The surface this binder covers is formed by two short helical stretches and their flanking loops on subunit IIB of a PTS sugar transporter from Erysipelotrichaceae. It mixes glycines, which leave the backbone accessible, with phenylalanines and a scattering of polar and charged side chains.

Target sequence: MICDIRIDDRLIHGQVCGFWIPHHNLQRIVIVDDEIIHDAQRKTALKFGCPDKCKLSIFSTDSAADKFNRKIDEGIRVMILCQSSIPLLKLYEKGYHFKEITVGNMASKPDSTRIRKTLFVSKEEKEAFIKLSEYGVKIISQMVPSEPREDIIDEIRKG

Starting binder sequence: QEEFEEIERELRRIHRRVMEIARKHGVREVTVSFERAVDPDGRPRDLFEVSFEINGVPAYLTWYIDPRDARRLERLLEELERQR

Structure prediction before any mutation:
Amino acid sequence: MICDIRIDDRLIHGQVCGFWIPHHNLQRIVIVDDEIIHDAQRKTALKFGCPDKCKLSIFSTDSAADKFNRKIDEGIRVMILCQSSIPLLKLYEKGYHFKEITVGNMASKPDSTRIRKTLFVSKEEKEAFIKLSEYGVKIISQMVPSEPREDIIDEIRKG
Amino acid sequence: QEEFEEIERELRRIHRRVMEIARKHGVREVTVSFERAVDPDGRPRDLFEVSFEINGVPAYLTWYIDPRDARRLERLLEELERQR
Repeated sequence: MICDIRIDDRLIHGQVCGFWIPHHNLQRIVIVDDEIIHDAQRKTALKFGCPDKCKLSIFSTDSAADKFNRKIDEGIRVMILCQSSIPLLKLYEKGYHFKEITVGNMASKPDSTRIRKTLFVSKEEKEAFIKLSEYGVKIISQMVPSEPREDIIDEIRKG
Repeated sequence: QEEFEEIERELRRIHRRVMEIARKHGVREVTVSFERAVDPDGRPRDLFEVSFEINGVPAYLTWYIDPRDARRLERLLEELERQR
């Protein structure tokens, strides 16, 4: 079962570990990223950052699309986690279709526009969000489970 | 009030141990933060997060406050050195 598809540029960090893992009773987090899969030190840090009770997988967008279409999430509670909208658009266009994503922190970066206090969106990320929305994907801002869920696509378009 | 003082004392002890481990392994900038959270059973727990950067790559270690979990930082740093 896919409990959430989430963007957080820090990936495995305190909000995920302290709030989102217990909120969904997650058994596995799957990071989808086409660069991290080639970075042994980054993968090591992420694996050590994940609590022992929650397993971590790191897949490319190609591998994730294939595996989720084969329902590897069946029987377990899974969160898909990405650093930005770009790998999520790739995942969608490679044939794994989803209806909603949640957005946490996206830090400032070159050529980014500030949408919210902790939400900065580059041109490429904005285009990916817009394409996902055109496919019918809801883009929901929510930092922690106790906070309101807010549809933010219109704010992203204006940025 | 006495519970706050005990928790604060424990956090300072963990912070010192984290900084000692980081210094031993040549990690120059480490940020330690604390947040209130709930554990999987719904009980309030304070979270301890260590953030640092290795070779331009950010790393975050988060756990419930437990002095034994400081060894997790040491094991990570040793593994990253092995991978160098």

All structures and outcomes here are computed predictions, and none has been tested experimentally. The starting binder has 84 residues, and the model cannot place it on the target with confidence. Every edit is made in the binder, and each variant is compared with the parent sequence, meaning the best design up to that point.

The variant p.Leu80Ser is a poorer predicted binder than the starting design. It exchanges a hydrophobic side chain in the binder's second helix for a small polar one. Neither sequence docks convincingly, so no contacts are available to explain the difference, and Leu80 stays.

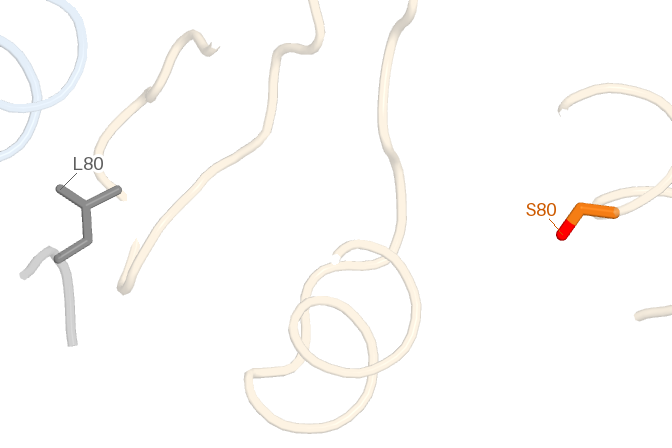
The p.Leu80Ser site with the old binder laid onto the new pose, the old side chain gray and the new one orange; target residues, blue in the close-ups, are too distant to be drawn here. Dashes in these pictures mark polar contacts in a single prediction; the text goes by what most predictions agree on, which may be fewer bonds.

In the binder's third strand, p.Val57Ile is predicted to stabilize the complex. Where the valine design has no reliable placement, Ile57 rests against the target's Arg42. Isoleucine keeps the β-branching that suits a strand and adds one carbon, which may help it reach the aliphatic part of the arginine. This variant becomes the parent sequence.

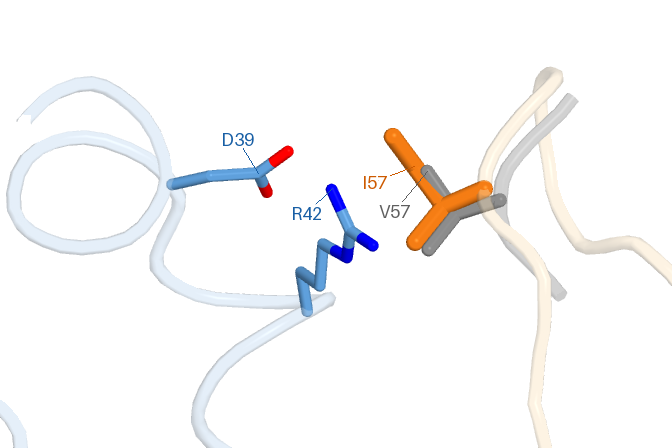
The p.Val57Ile edit beside target residues Asp39 and Arg42.

The edit p.Ala37Ser, in the first strand, is predicted to be beneficial. Alanine makes no consistent contact with the target, whereas serine lies against its Gly18 and Phe19. A serine is small enough to approach the backbone at a glycine and brings a hydroxyl that can hydrogen-bond there, a plausible reason for the gain. Ser37 is carried forward.

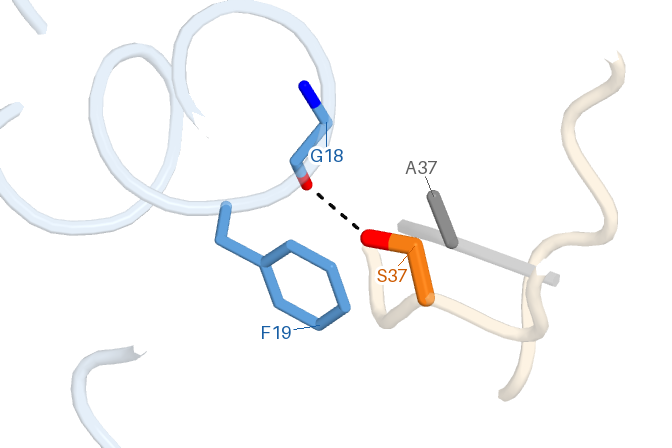
The p.Ala37Ser edit with the target's Gly18 and Phe19.

With p.Glu49Ile, in the second strand, the design is a poorer predicted binder. In the parent sequence, Glu49 hydrogen-bonds to the backbone of the target's Gly14. An isoleucine side chain cannot make that bond, and the variant has no dependable docking position, which suggests that the glutamate helps hold the sheet in place. Glu49 is retained.

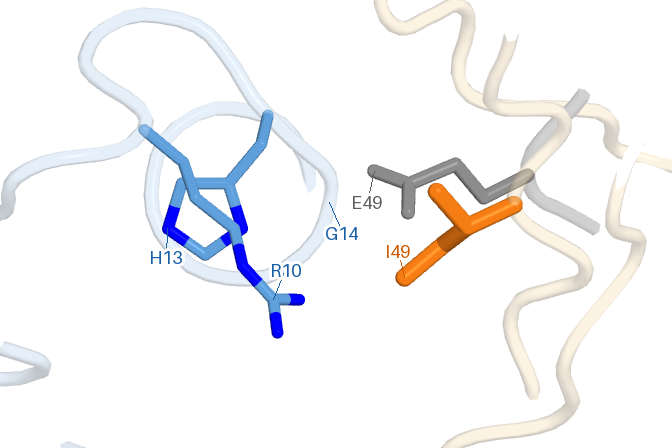
The p.Glu49Ile edit near Arg10, His13 and Gly14 of the target.

The combination p.Ser37Thr + p.Val38Tyr + p.Leu76Ile is predicted to be strongly deleterious. Before the edits, Ser37 meets the target's Gly18 and Phe19, neighbouring Val38 grazes Gly18 and Pro22, and Leu76 in the second helix lies on Thr44 and Phe48. Afterwards the model cannot settle on a placement. Extra bulk on the strand or β-branching in the helix could each be responsible, and the set is dropped.

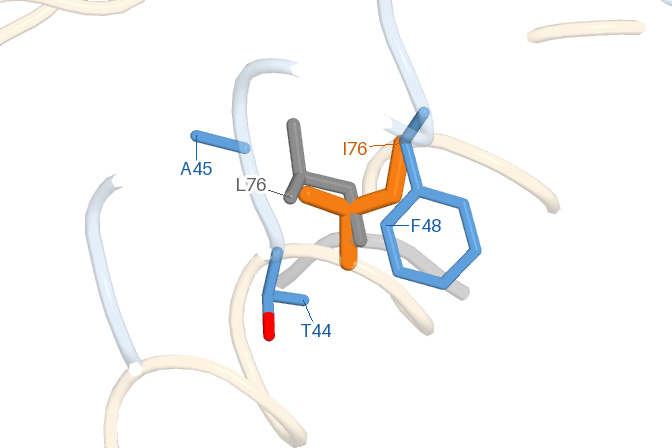
The p.Leu76Ile edit with target residues Thr44, Ala45 and Phe48.

On its own, p.Leu76Phe is predicted to destabilize the complex severely. The leucine's contacts with the target's Thr44 and Phe48 give way to an uncertain pose. Both side chains are hydrophobic, so the likelier problem is the size and shape of the ring. The parent sequence keeps its leucine.

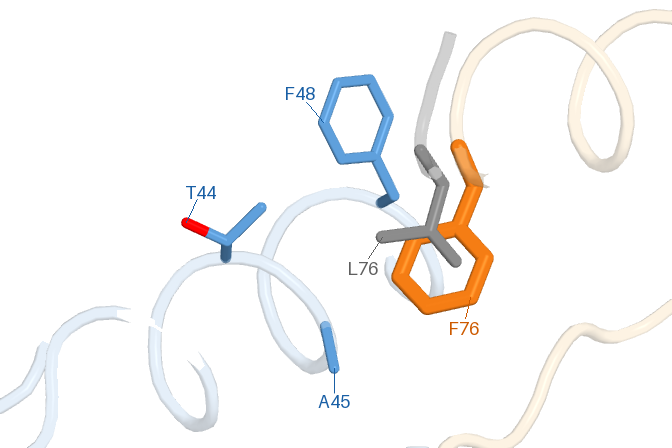
The p.Leu76Phe edit and the target's Thr44, Ala45 and Phe48.

The variant p.Glu49Val + p.Tyr60Asp + p.Leu61Ile is a much poorer predicted binder. It alters three contacting residues of the sheet: Glu49, bonded to the target's Gly14 backbone; Tyr60, lying against Arg10 and His13; and Leu61, touching Phe48. No credible docking remains. Losing the glutamate fits the earlier result at that position, but the share due to each edit is unknown, and none is kept.

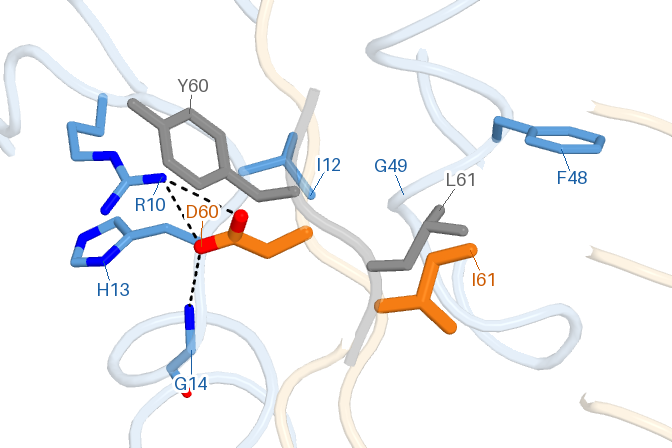
The p.Tyr60Asp and p.Leu61Ile edits among target residues Arg10, Ile12, His13, Gly14, Phe48 and Gly49.

Taken together, p.Arg36Phe + p.Val38Asp + p.Ile57Leu are predicted to be highly deleterious. In the parent sequence, Arg36 only brushes the target's Phe19 and Val38 skims Gly18 and Pro22, while Ile57 sits against both Gln41 and Arg42. The variant's placement is unreliable. Leucine and aspartate suit a strand less well than the β-branched residues they replace, so the sheet itself may suffer, though no edit is isolated. All three are discarded.

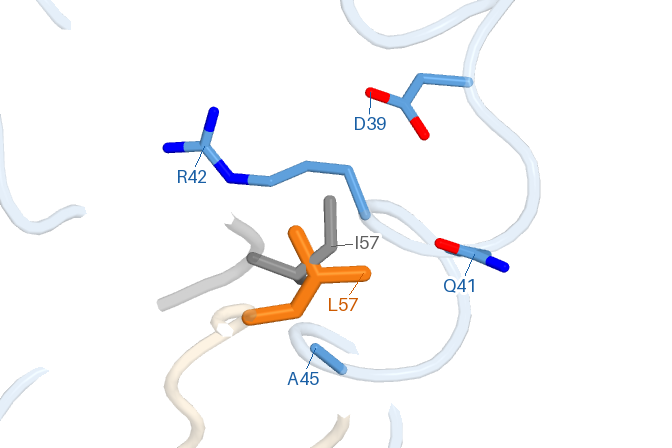
The p.Ile57Leu edit near the target's Asp39, Gln41, Arg42 and Ala45.

The edits p.Leu61Met + p.Tyr64Glu + p.Gln83Leu are predicted to destabilize the complex substantially. Leu61 normally contacts the target's Phe48, the loop residue Tyr64 hydrogen-bonds to the Cys17 backbone, and Gln83, at the end of the second helix, hydrogen-bonds to Thr44. The variant no longer docks in a trustworthy way. Leucine cannot replace the glutamine's bond, but either of the other edits could matter as much. The parent sequence is unchanged.

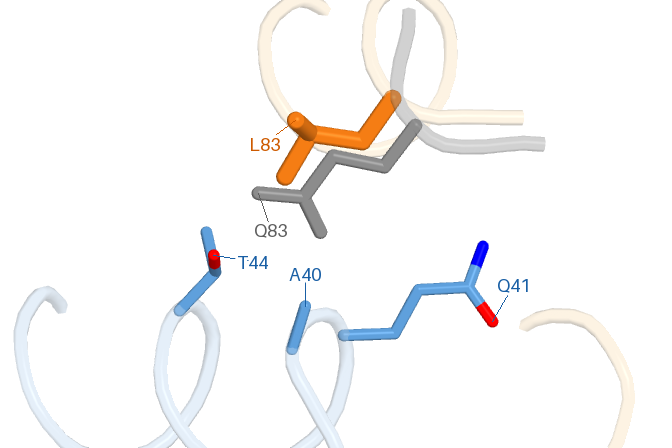
The p.Gln83Leu edit with Ala40, Gln41 and Thr44 of the target.

For p.Glu35Asp + p.Arg72Phe + p.Gln83Asp, the result is a far poorer predicted binder. The original residues reach three parts of the target: Glu35 touches Phe19, Arg72 in the second helix lies along Phe48, and Gln83 bonds to Thr44. The edits shorten two side chains and remove a positive charge, and the pose becomes uncertain. Which change matters most is unresolved, and the set is left behind.

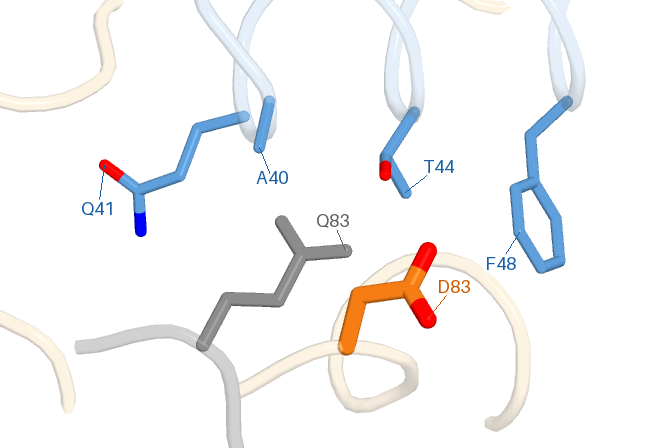
The p.Gln83Asp edit, with the variant laid onto the earlier design's pose, near target residues Ala40, Gln41, Thr44 and Phe48.

The edit p.Tyr60Ser is predicted to be strongly deleterious. Tyrosine offers a broad, flat face to the target's Arg10 and His13, both of a type that associates well with aromatic rings. Serine keeps a hydroxyl but has neither the ring nor the reach, and the model loses confidence in the docking. Tyr60 stays.

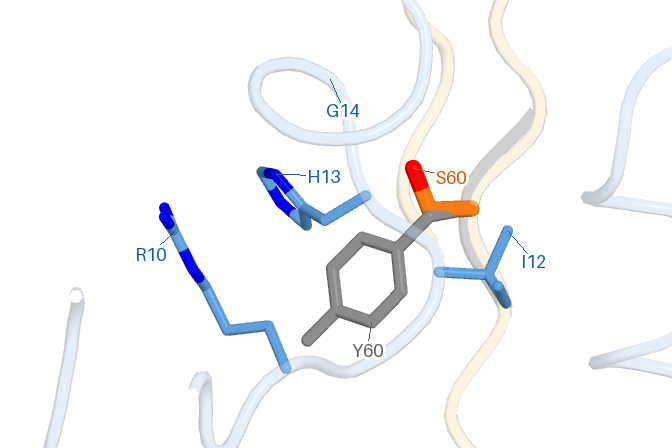
The p.Tyr60Ser edit beside the target's Arg10, Ile12, His13 and Gly14.

The combination p.Pro40Ala + p.Leu47Phe + p.Arg72Lys is predicted to stabilize the complex greatly. Like the arginine before it, Lys72 lies along the target's Phe48, but it also hydrogen-bonds to the backbone of Phe48 and Cys50 and forms a salt bridge with Asp52. Its compact amino group seems well suited to this spot, where the target's helix ends and backbone carbonyls are likely to be free. In the second strand, Phe47 covers the target's Gly14 as well as the Gly18 that leucine reached, as a flat ring can do over glycines.

There are losses too. The binder's loop residue 40, now alanine, gives up the proline's contact with the target's Pro22, and Tyr64 loses its bond to the Cys17 backbone. The gain cannot be assigned to any one edit, and all three enter the parent sequence.

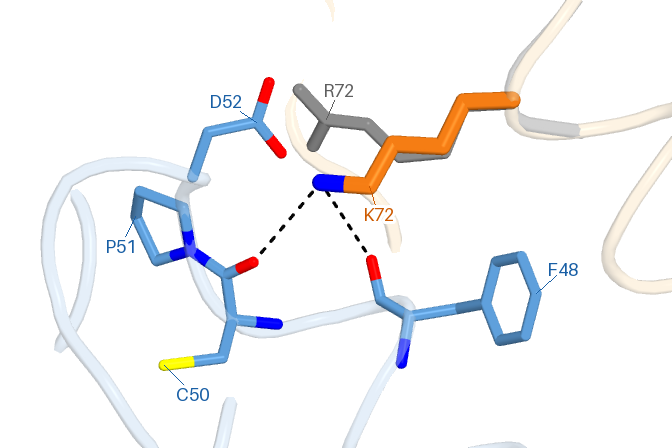
The p.Arg72Lys edit with target residues Phe48, Cys50, Pro51 and Asp52.

In this new background, p.Leu76Phe gives a much poorer predicted binder. This time the complex can be inspected: the ring keeps the contacts with the target's Thr44 and Phe48 and adds Ala45, while the binder's Glu49 comes to rest against Gly14. The added contacts do not explain the decline. Still, the same result in two backgrounds suggests that the space between the two helices fits leucine better, and Leu76 remains.

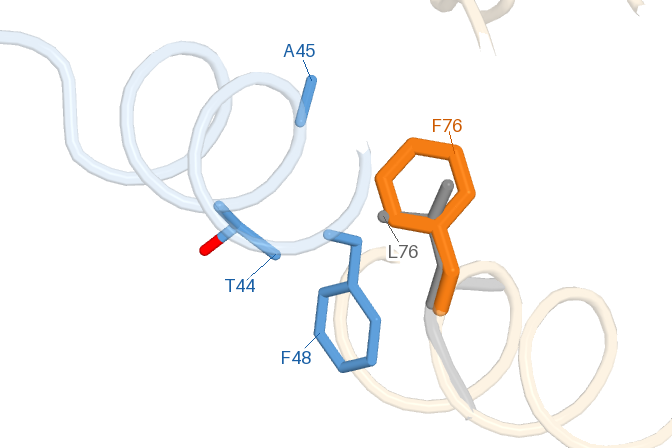
The p.Leu76Phe edit in the updated background, with the target's Thr44, Ala45 and Phe48.

Applied to the same parent sequence, p.Tyr60Ser is predicted to be deleterious, though less sharply than before. Serine still touches the target's His13 but no longer reaches Arg10. The binder's Glu49 gains a hydrogen bond to His13 and close contact with His13 and Gly14, which apparently does not make up for the missing ring. Tyrosine is again retained.

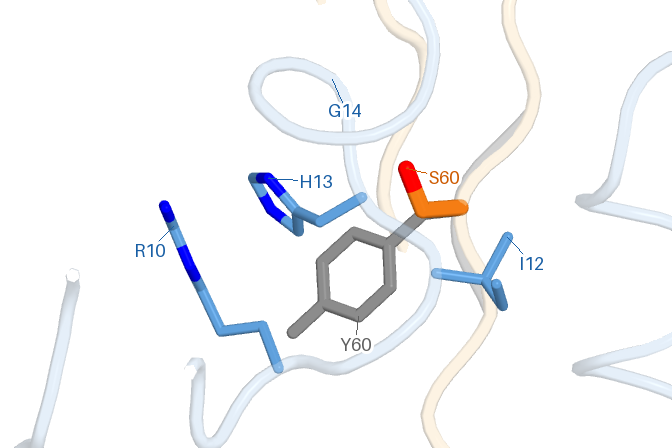
The p.Tyr60Ser edit in the updated background, near target residues Arg10, Ile12, His13 and Gly14.

The variant p.Ala59Val is a better predicted binder. Both alanine and valine make only glancing contact with the target's Ala45, so the interface offers no clear explanation. Valine favors strand conformations and may steady the third strand between Ile57 and Tyr60. The edit is kept.

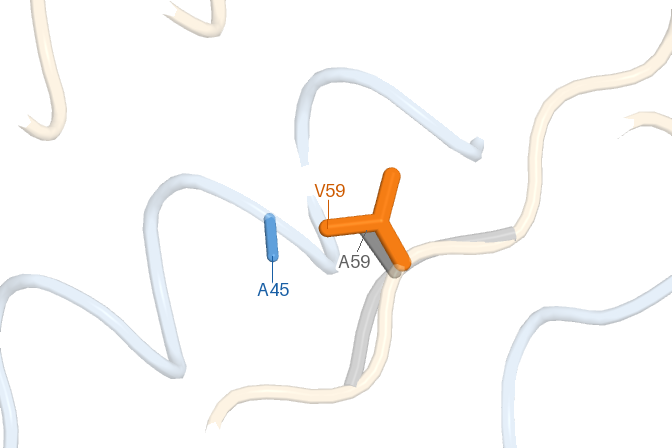
The p.Ala59Val edit next to the target's Ala45.

That variant is the best design of the run. It carries p.Ala37Ser + p.Pro40Ala + p.Leu47Phe + p.Val57Ile + p.Ala59Val + p.Arg72Lys, is a far better predicted binder than the starting design, and has a confidently modelled interface.

Final binder sequence: QEEFEEIERELRRIHRRVMEIARKHGVREVTVSFERSVDADGRPRDFFEVSFEINGIPVYLTWYIDPRDARKLERLLEELERQR

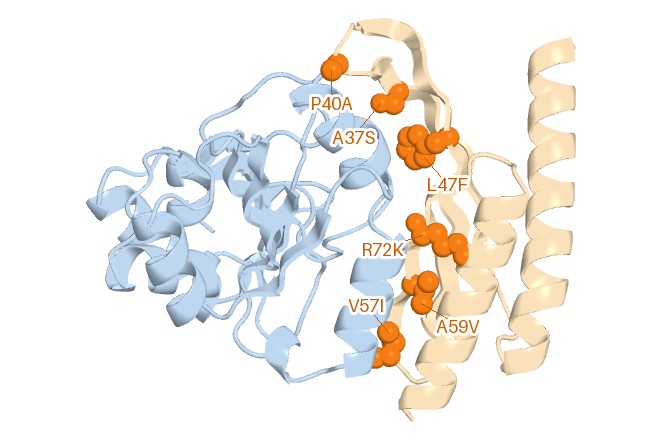
The whole final complex, with the target pale blue, the binder pale orange and the side chains that differ from the start as orange spheres.

Against the target's glycine-rich stretch, the predictions favor a sheet that meets exposed backbone with both polar and flat side chains. In the final model, the binder's Ser37 hydrogen-bonds to the Gly18 backbone and Glu49 to the Gly14 backbone, while Phe47 covers Gly14, Gly18 and Phe19. The binder's Tyr60 supplies a ring for Arg10 and His13. Elsewhere on the third strand, β-branched residues are favored: isoleucine at 57, against the target's Gln41 and Arg42, and valine at 59.

Against the other helical stretch, the favored design surrounds the target's Phe48 with Leu61, Lys72, Arg75 and Leu76, the lysine also engaging the backbone and Asp52. The binder's Leu76, Glu79 and Leu80 lie on the target's Thr44, Leu80 also makes a backbone hydrogen bond with Gln41, and Gln83 bonds to Thr44. Support for Phe47, Leu61, Lys72 and Gln83 comes only from combined edits and the model, and Arg75 and Glu79 are never varied. The single edits give the clearest guidance on what the predictions disfavor in the binder: phenylalanine for Leu76, serine for Tyr60 or Leu80, and isoleucine for the hydrogen-bonding Glu49.